Scientist: The target is a PapB/FocB family transcriptional regulator of fimbrial expression from Enterobacteriaceae, and the design is a 91-residue minibinder.

Target sequence: MSSLLNGGKMFLHLRPGEVSDEMFYSLIDLSSIRSEKVVNALRDHFVESKRRVDVCSKYNVNPGYLSIKIKELQGINSKAINYYQHYNQKMGVTKIS

Starting binder: SEEEEEEEEEEENEEEELEIVFALIRDVPKLVEEAKKTGNEKKAKKEFKRIIKKKGPGLSREVKKIVLLIFRMLIEQAKREAEEEEEEEED

Backbone model:
């Protein structure tokens, strides 16, 4: 429906393996997550496309806890998209008037 | 009455913050285009951080970080488009 520059398709949700290091650490910086092993597990999942079961085993992270932190990063991503979509709506109105 | 005054003041503060955020977001596409032309996204990021300091000293740290995340999102989208073109040429 909308083009890539209109923000309609921009990272509606985070997909494993589709997140760069820079994007990942930007998300972590906004989060409450500070545990090195949890950060490393999440990085392996989002940046390296490793399965959740494998990263939990590798870093000795509780799967339920990892799921909560994955949802936290998804929420942060959604906040940024909401700002950008609001901007697109405002700029469309401002440009016409 | 007095609750209406408090809501109006909060709405004006939010509108002022949003105007600053929108001005910052407006600058992002220009920086992304410059990064594509020069191949130097690090320079574009430094320039955007400078603009945030200049235009947004009143923004909260969280909001500044969200604006930086939006910058990163648009950079990543441009890189993904370029990577897709390279993969097609290799086939």
């Amino acid at each position: 429906m909308s083009s890539l520059l209109n923000g309609g398709k921009m990272f509606l949700h985070l997909r494993p393996g589709e997140v760069s290091d820079e994007m990942f650490y930007s998300l972590i910086d906004l989060s409450s997550i500070r545990s090195e092993k949890v950060v490393n597990a999440l990085r392996d999942h989002f940046v390296e496309s490793k399965r959740r079961v494998d990263v939990c085993s590798k870093y000795n992270v509780n799967p339920g806890y990892l799921s909560i932190k994955i949802k936290e990063l998804q929420g942060i991503n959604s906040k940024a998209i909401n700002y950008y979509q609001h901007y697109n709506q405002k700029m469309g109105v401002t440009k016409i008037s | 009455s007095e609750e209406e005054e408090e809501e109006e003041e909060e709405e004006e503060n939010e509108e002022e913050e949003l105007e600053i955020v929108f001005a910052l977001i407006r600058d992002v596409p220009k920086l992304v285009e410059e990064a594509k032309k020069t191949g130097n996204e690090k320079k574009a990021k430094k320039e955007f951080k400078r603009i945030i300091k200049k235009k947004g000293p009143g923004l909260s740290r969280e909001v500044k970080k969200i604006v930086l995340l939006i910058f990163r999102m648009l950079i990543e989208q441009a890189k993904r488009e370029a990577e897709e073109e390279e993969e097609e040429e290799e086939d």

Where do they meet?

Colleague: The binder's first and third helices cover a mostly helical site, including the target's Met23, Leu27, Leu30, Ala80, Tyr83, Tyr84 and Tyr87. Structures and binding changes alike are computed predictions, not laboratory measurements. Each round mutates the template, the best binder so far.

Scientist: What's the likely effect of leucine 18 to arginine, in the first helix?

Colleague: A predicted loss in binding. Leucine rests against the target's Tyr83, while arginine finds no lasting partner. The binder's Ile66 also loses the target's Leu30. Leucine stays.

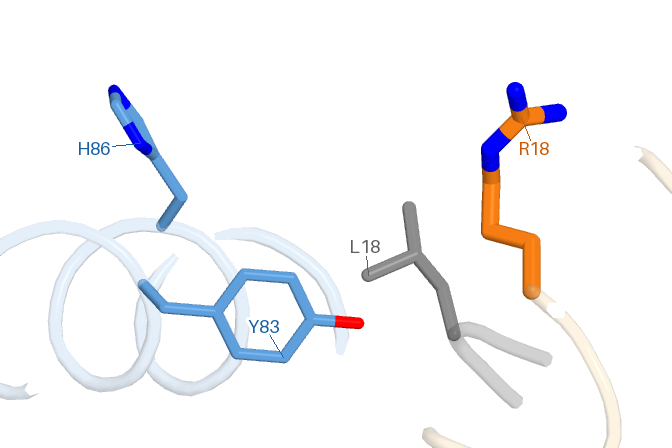
Leucine 18 to arginine near the target's Tyr83 and His86, with the old side chain gray, the new one orange and target residues blue. Only one of the repeated predictions is pictured each time, with dashes for its possible hydrogen bonds; the text goes by what most predictions agree on, which may be fewer bonds.

Scientist: Tell me plainly whether arginine 26 to histidine, in the same helix, helps or harms.

Colleague: It helps, by prediction. Both residues lie against the target's Tyr87, but histidine adds a hydrogen bond, so its compact polar ring may suit that tyrosine better. The binder's Arg72 also gains a salt bridge with the target's Glu22. His26 joins the template.

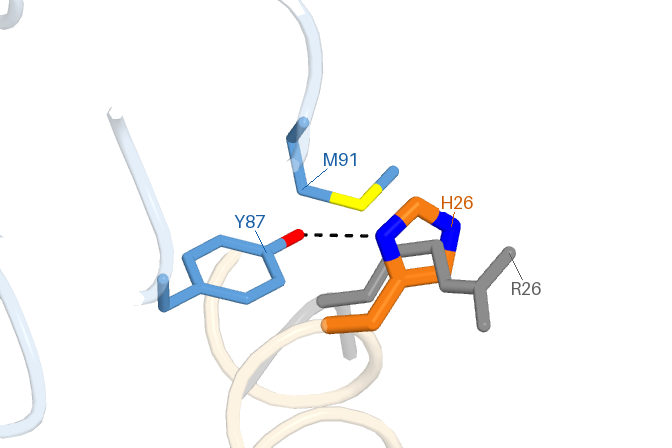
Arginine 26 to histidine beside the target's Tyr87 and Met91.

Scientist: If you tried arginine 72 to tryptophan, in the third helix, what would you anticipate?

Colleague: A predicted improvement. Tryptophan gives up that salt bridge but still lies against the target's Glu22 and Met23. Its broad ring presumably covers the methionine and the glutamate's carbon stem more effectively. Trp72 is carried forward.

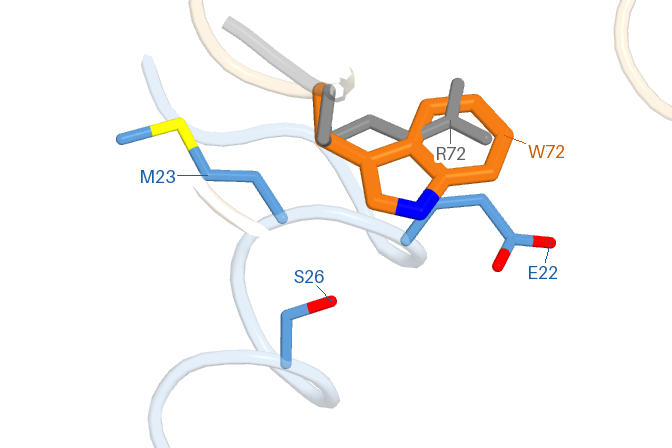
Arginine 72 to tryptophan with the target's Glu22, Met23 and Ser26.

Scientist: What's the likely effect of alanine 78 to leucine, further along that helix?

Colleague: A drop in predicted binding. Alanine makes no stable contact, and leucine only grazes the target's Leu4, while the binder's Met73 loses the target's Asn77. The extra bulk may shift the helix, so alanine remains.

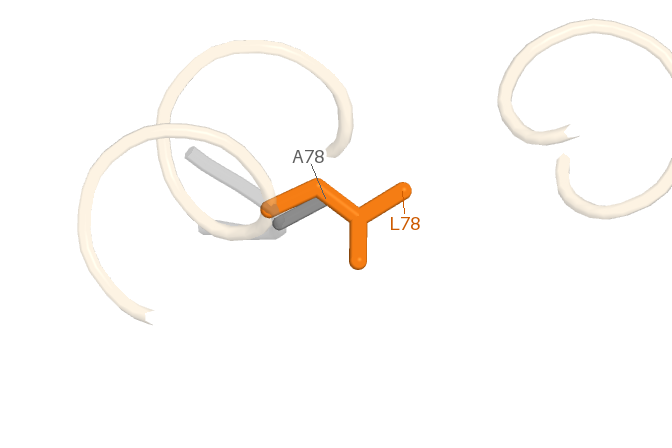
Alanine 78 to leucine, with no target residue close enough to draw.

Scientist: Does pairing glutamate 2 to aspartate with leucine 18 to arginine help or harm?

Colleague: It harms predicted binding. Position 2, in the opening loop, holds nothing either way, and arginine loses leucine's light touch on the target's His86. The salt bridge from the binder's Lys65 to the target's Asp29 also goes. Neither mutation is kept.

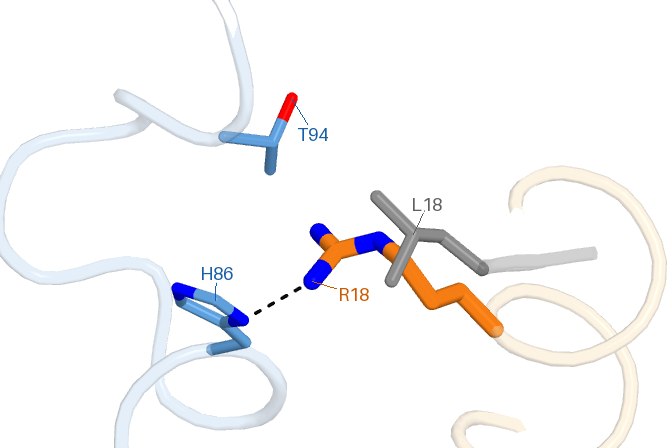
Leucine 18 to arginine near the target's His86 and Thr94.

Scientist: What would you anticipate from glutamate 2 to aspartate alone?

Colleague: Essentially no predicted change, so it isn't adopted. Neither acid engages the target, which points to Arg18 as the likelier cause of the pair's decline.

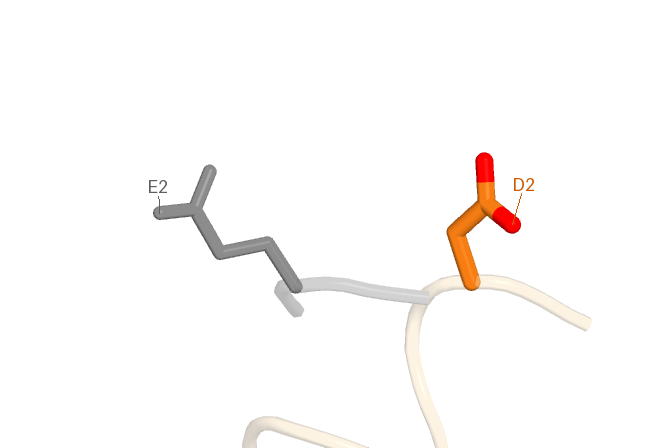
Glutamate 2 to aspartate, with the old binder laid onto the new pose and no target residue near enough to draw.

Scientist: What's the likely effect of proline 29 to valine, in the first helix?

Colleague: No real change is expected. Proline brushes the target's Leu5, whereas valine settles against Tyr87. However, the binder's Met73 loses the target's Asn77 and Ala80, perhaps cancelling any gain. Proline stays.

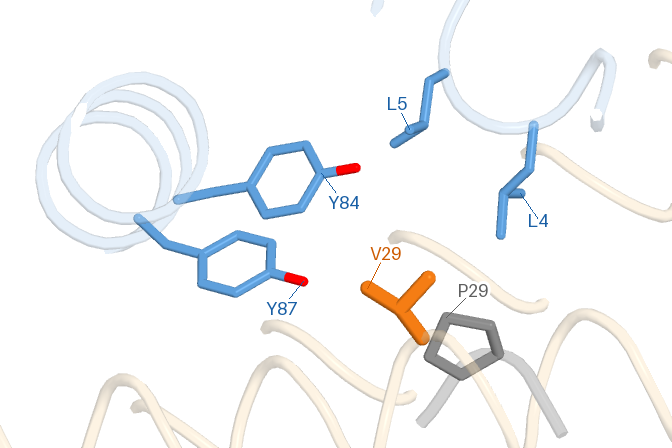
Proline 29 to valine with the target's Leu4, Leu5, Tyr84 and Tyr87.

Scientist: Does glutamate 81 to leucine, in the third helix, help or harm?

Colleague: Neither, really, as modelled. Glutamate only skims the target's Leu4, and leucine finds no lasting hold, so the added hydrophobicity seems unused. The template stands.

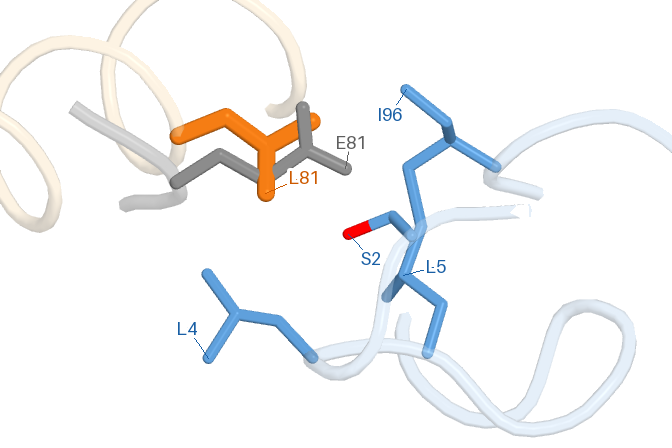
Glutamate 81 to leucine with the target's Ser2, Leu4, Leu5 and Ile96.

Scientist: If you tried tryptophan 72 to lysine, what would you anticipate?

Colleague: A decline in predicted binding. Lysine hydrogen-bonds to the target's Ser26 but gives up the packing against Glu22 and Met23. With arginine also behind tryptophan, a broad ring appears to matter more here than positive charge. Tryptophan remains.

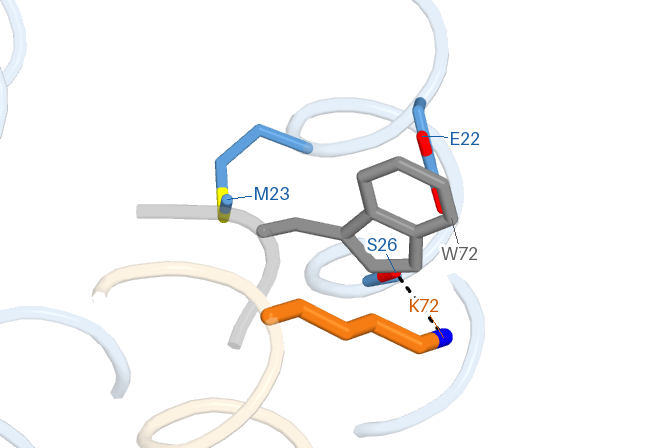
Tryptophan 72 to lysine beside the target's Glu22, Met23 and Ser26.

Scientist: What's the likely effect of valine 63 to leucine with glutamate 76 to aspartate, both in the third helix?

Colleague: A predicted gain in binding. Valine hardly reaches the target's Tyr83, while the longer leucine sits against it. Glutamate only brushes the target's Glu18 and Ser20, but the shorter aspartate hydrogen-bonds to Ser20's side chain and backbone and nestles against Met23. Either mutation could be responsible, and both enter the template.

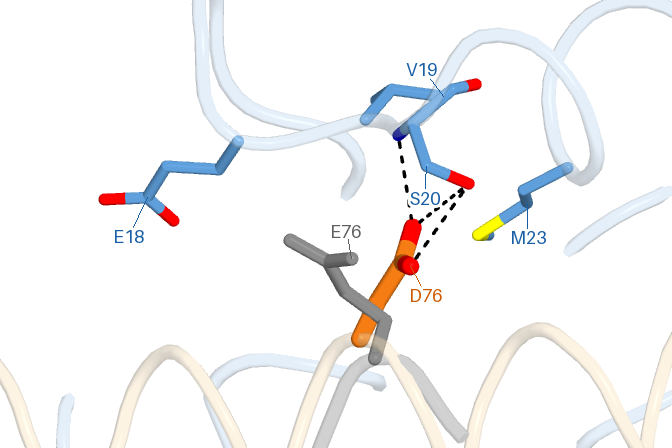
Glutamate 76 to aspartate with the target's Glu18, Val19, Ser20 and Met23.

Scientist: Tell me plainly whether leucine 69 to glycine helps or harms.

Colleague: It harms predicted binding severely. This third-helix leucine sits among the target's Met23, Ser26, Leu27, Leu30 and Ala80. With glycine, the binder can't be placed reliably, so its contacts are unknown. Removing the side chain probably empties a hydrophobic pocket and may loosen the helix. Leucine stays.

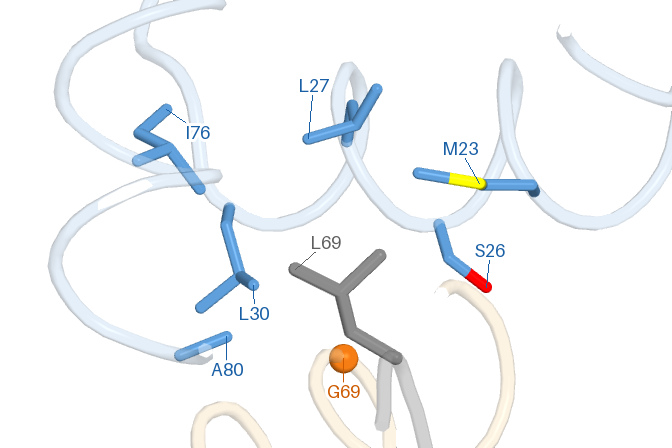
Leucine 69 to glycine, laid onto the earlier design's pose, with the target's Met23, Ser26, Leu27, Leu30, Ile76 and Ala80.

Scientist: What would you anticipate from lysine 36 to arginine, in the first helix?

Colleague: Essentially no change in modelled binding. The charge is conserved and neither side chain engages the target, so lysine is retained.

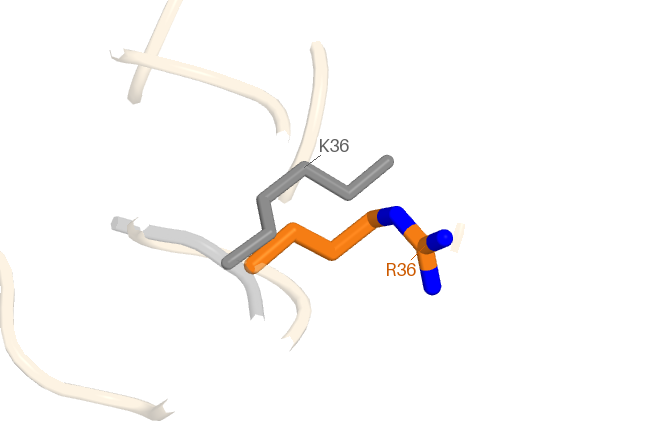
Lysine 36 to arginine, with no target residue within drawing range.

Scientist: What's the likely effect of leucine 18 to arginine on the present template?

Colleague: No real change is predicted this time. Position 18 again loses the target's Tyr83, but the binder's Val21 picks it up, and the binder's Glu19 forms a salt bridge with the target's Lys90. Those contacts, with Leu63 now against Tyr83, may cushion the loss. Leu18 stays.

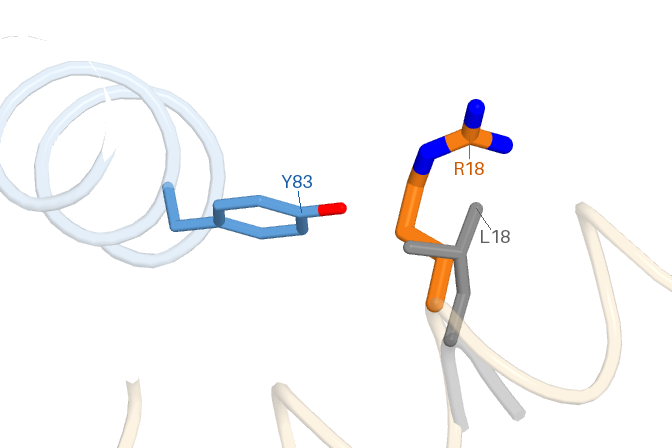
Leucine 18 to arginine beside the target's Tyr83.

Scientist: Does glutamate 2 to aspartate with phenylalanine 22 to leucine help or harm?

Colleague: Neither, the prediction says. Position 2 remains unengaged. In the first helix, leucine meets the target's His86, Tyr87 and Lys90 just as phenylalanine does, suggesting that an aromatic ring is optional there. The template is unchanged.

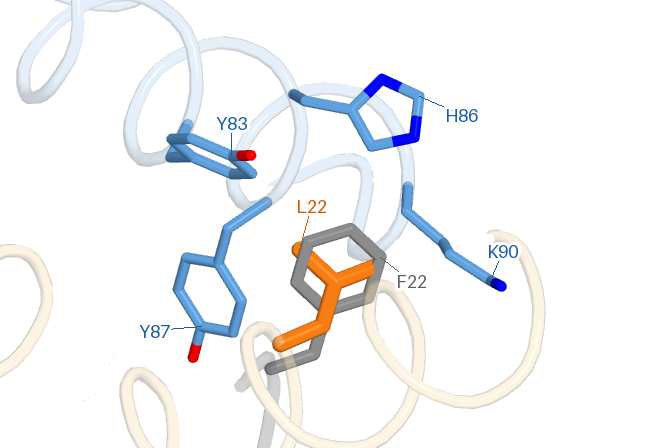
Phenylalanine 22 to leucine with the target's Tyr83, His86, Tyr87 and Lys90.

Scientist: If you tried lysine 65 to arginine with arginine 80 to methionine, in the third helix, what would you anticipate?

Colleague: Essentially the same predicted binding. Arg65 still lies against the target's Asp29 and Leu30, but trades lysine's salt bridge with Asp29 for a hydrogen bond to its backbone. Met80 replaces a salt bridge to the target's Glu18 with simple packing. The new contacts may compensate, though the separate effects are unknown. Neither is kept.

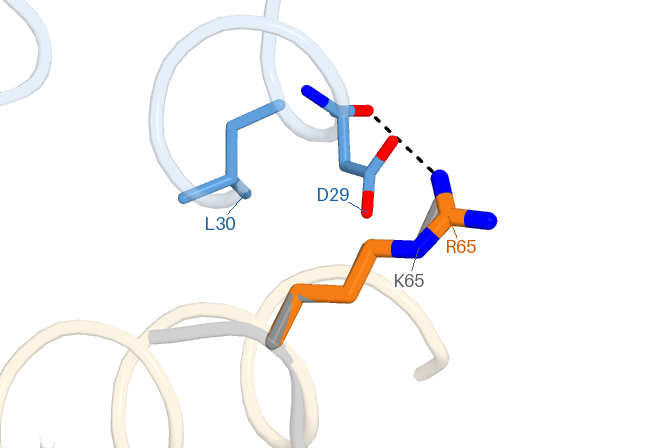
Lysine 65 to arginine beside the target's Asp29 and Leu30.

Scientist: What's the likely effect of glutamate 2 to aspartate alone on this template?

Colleague: No real change is expected. Shortening the loop residue neither makes nor breaks a lasting contact, and glutamate stays.

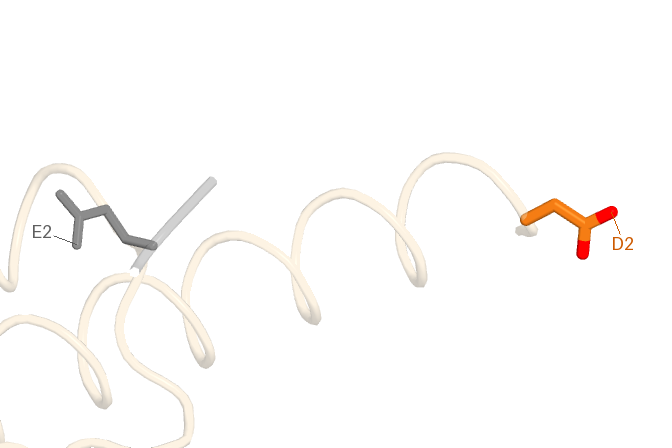
Glutamate 2 to aspartate, with the old binder laid onto the new pose and no target residue close enough to show.

Scientist: Which design is best overall?

Colleague: The one carrying His26, Leu63, Trp72 and Asp76. Its interface is confidently modelled, and it is predicted to bind far better than the start.

Final binder: SEEEEEEEEEEENEEEELEIVFALIHDVPKLVEEAKKTGNEKKAKKEFKRIIKKKGPGLSRELKKIVLLIFWMLIDQAKREAEEEEEEEED

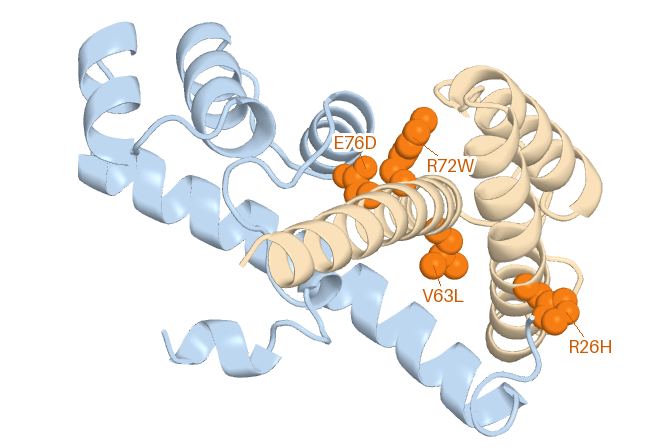
The whole final complex, with the target pale blue, the binder pale orange and side chains that differ from the start as orange spheres.

Scientist: So what does this target want from a binder?

Colleague: The predictions favor a hydrophobic core on the binder's third helix: Leu69 in the pocket by the target's Leu27 and Leu30, supported by Ile66, Ile70 and Met73, with a broad ring at 72 over the target's Met23. The target's tyrosines take nonpolar side chains at binder positions 18, 22, 25 and 74, and a hydrogen-bonding histidine at 26. Leucine at 63 and a short acid at 76, facing the target's Ser20, are favored as a pair.

Around the rim, the binder's Lys45, Glu62, Lys65 and Arg80 form modelled salt bridges, though the last two appear replaceable together. The predictions argue against glycine at 69, positive charge in place of Trp72, and leucine at 78. Arginine at 18 is neutral at best, and conservative swaps away from the interface offer no expected gain.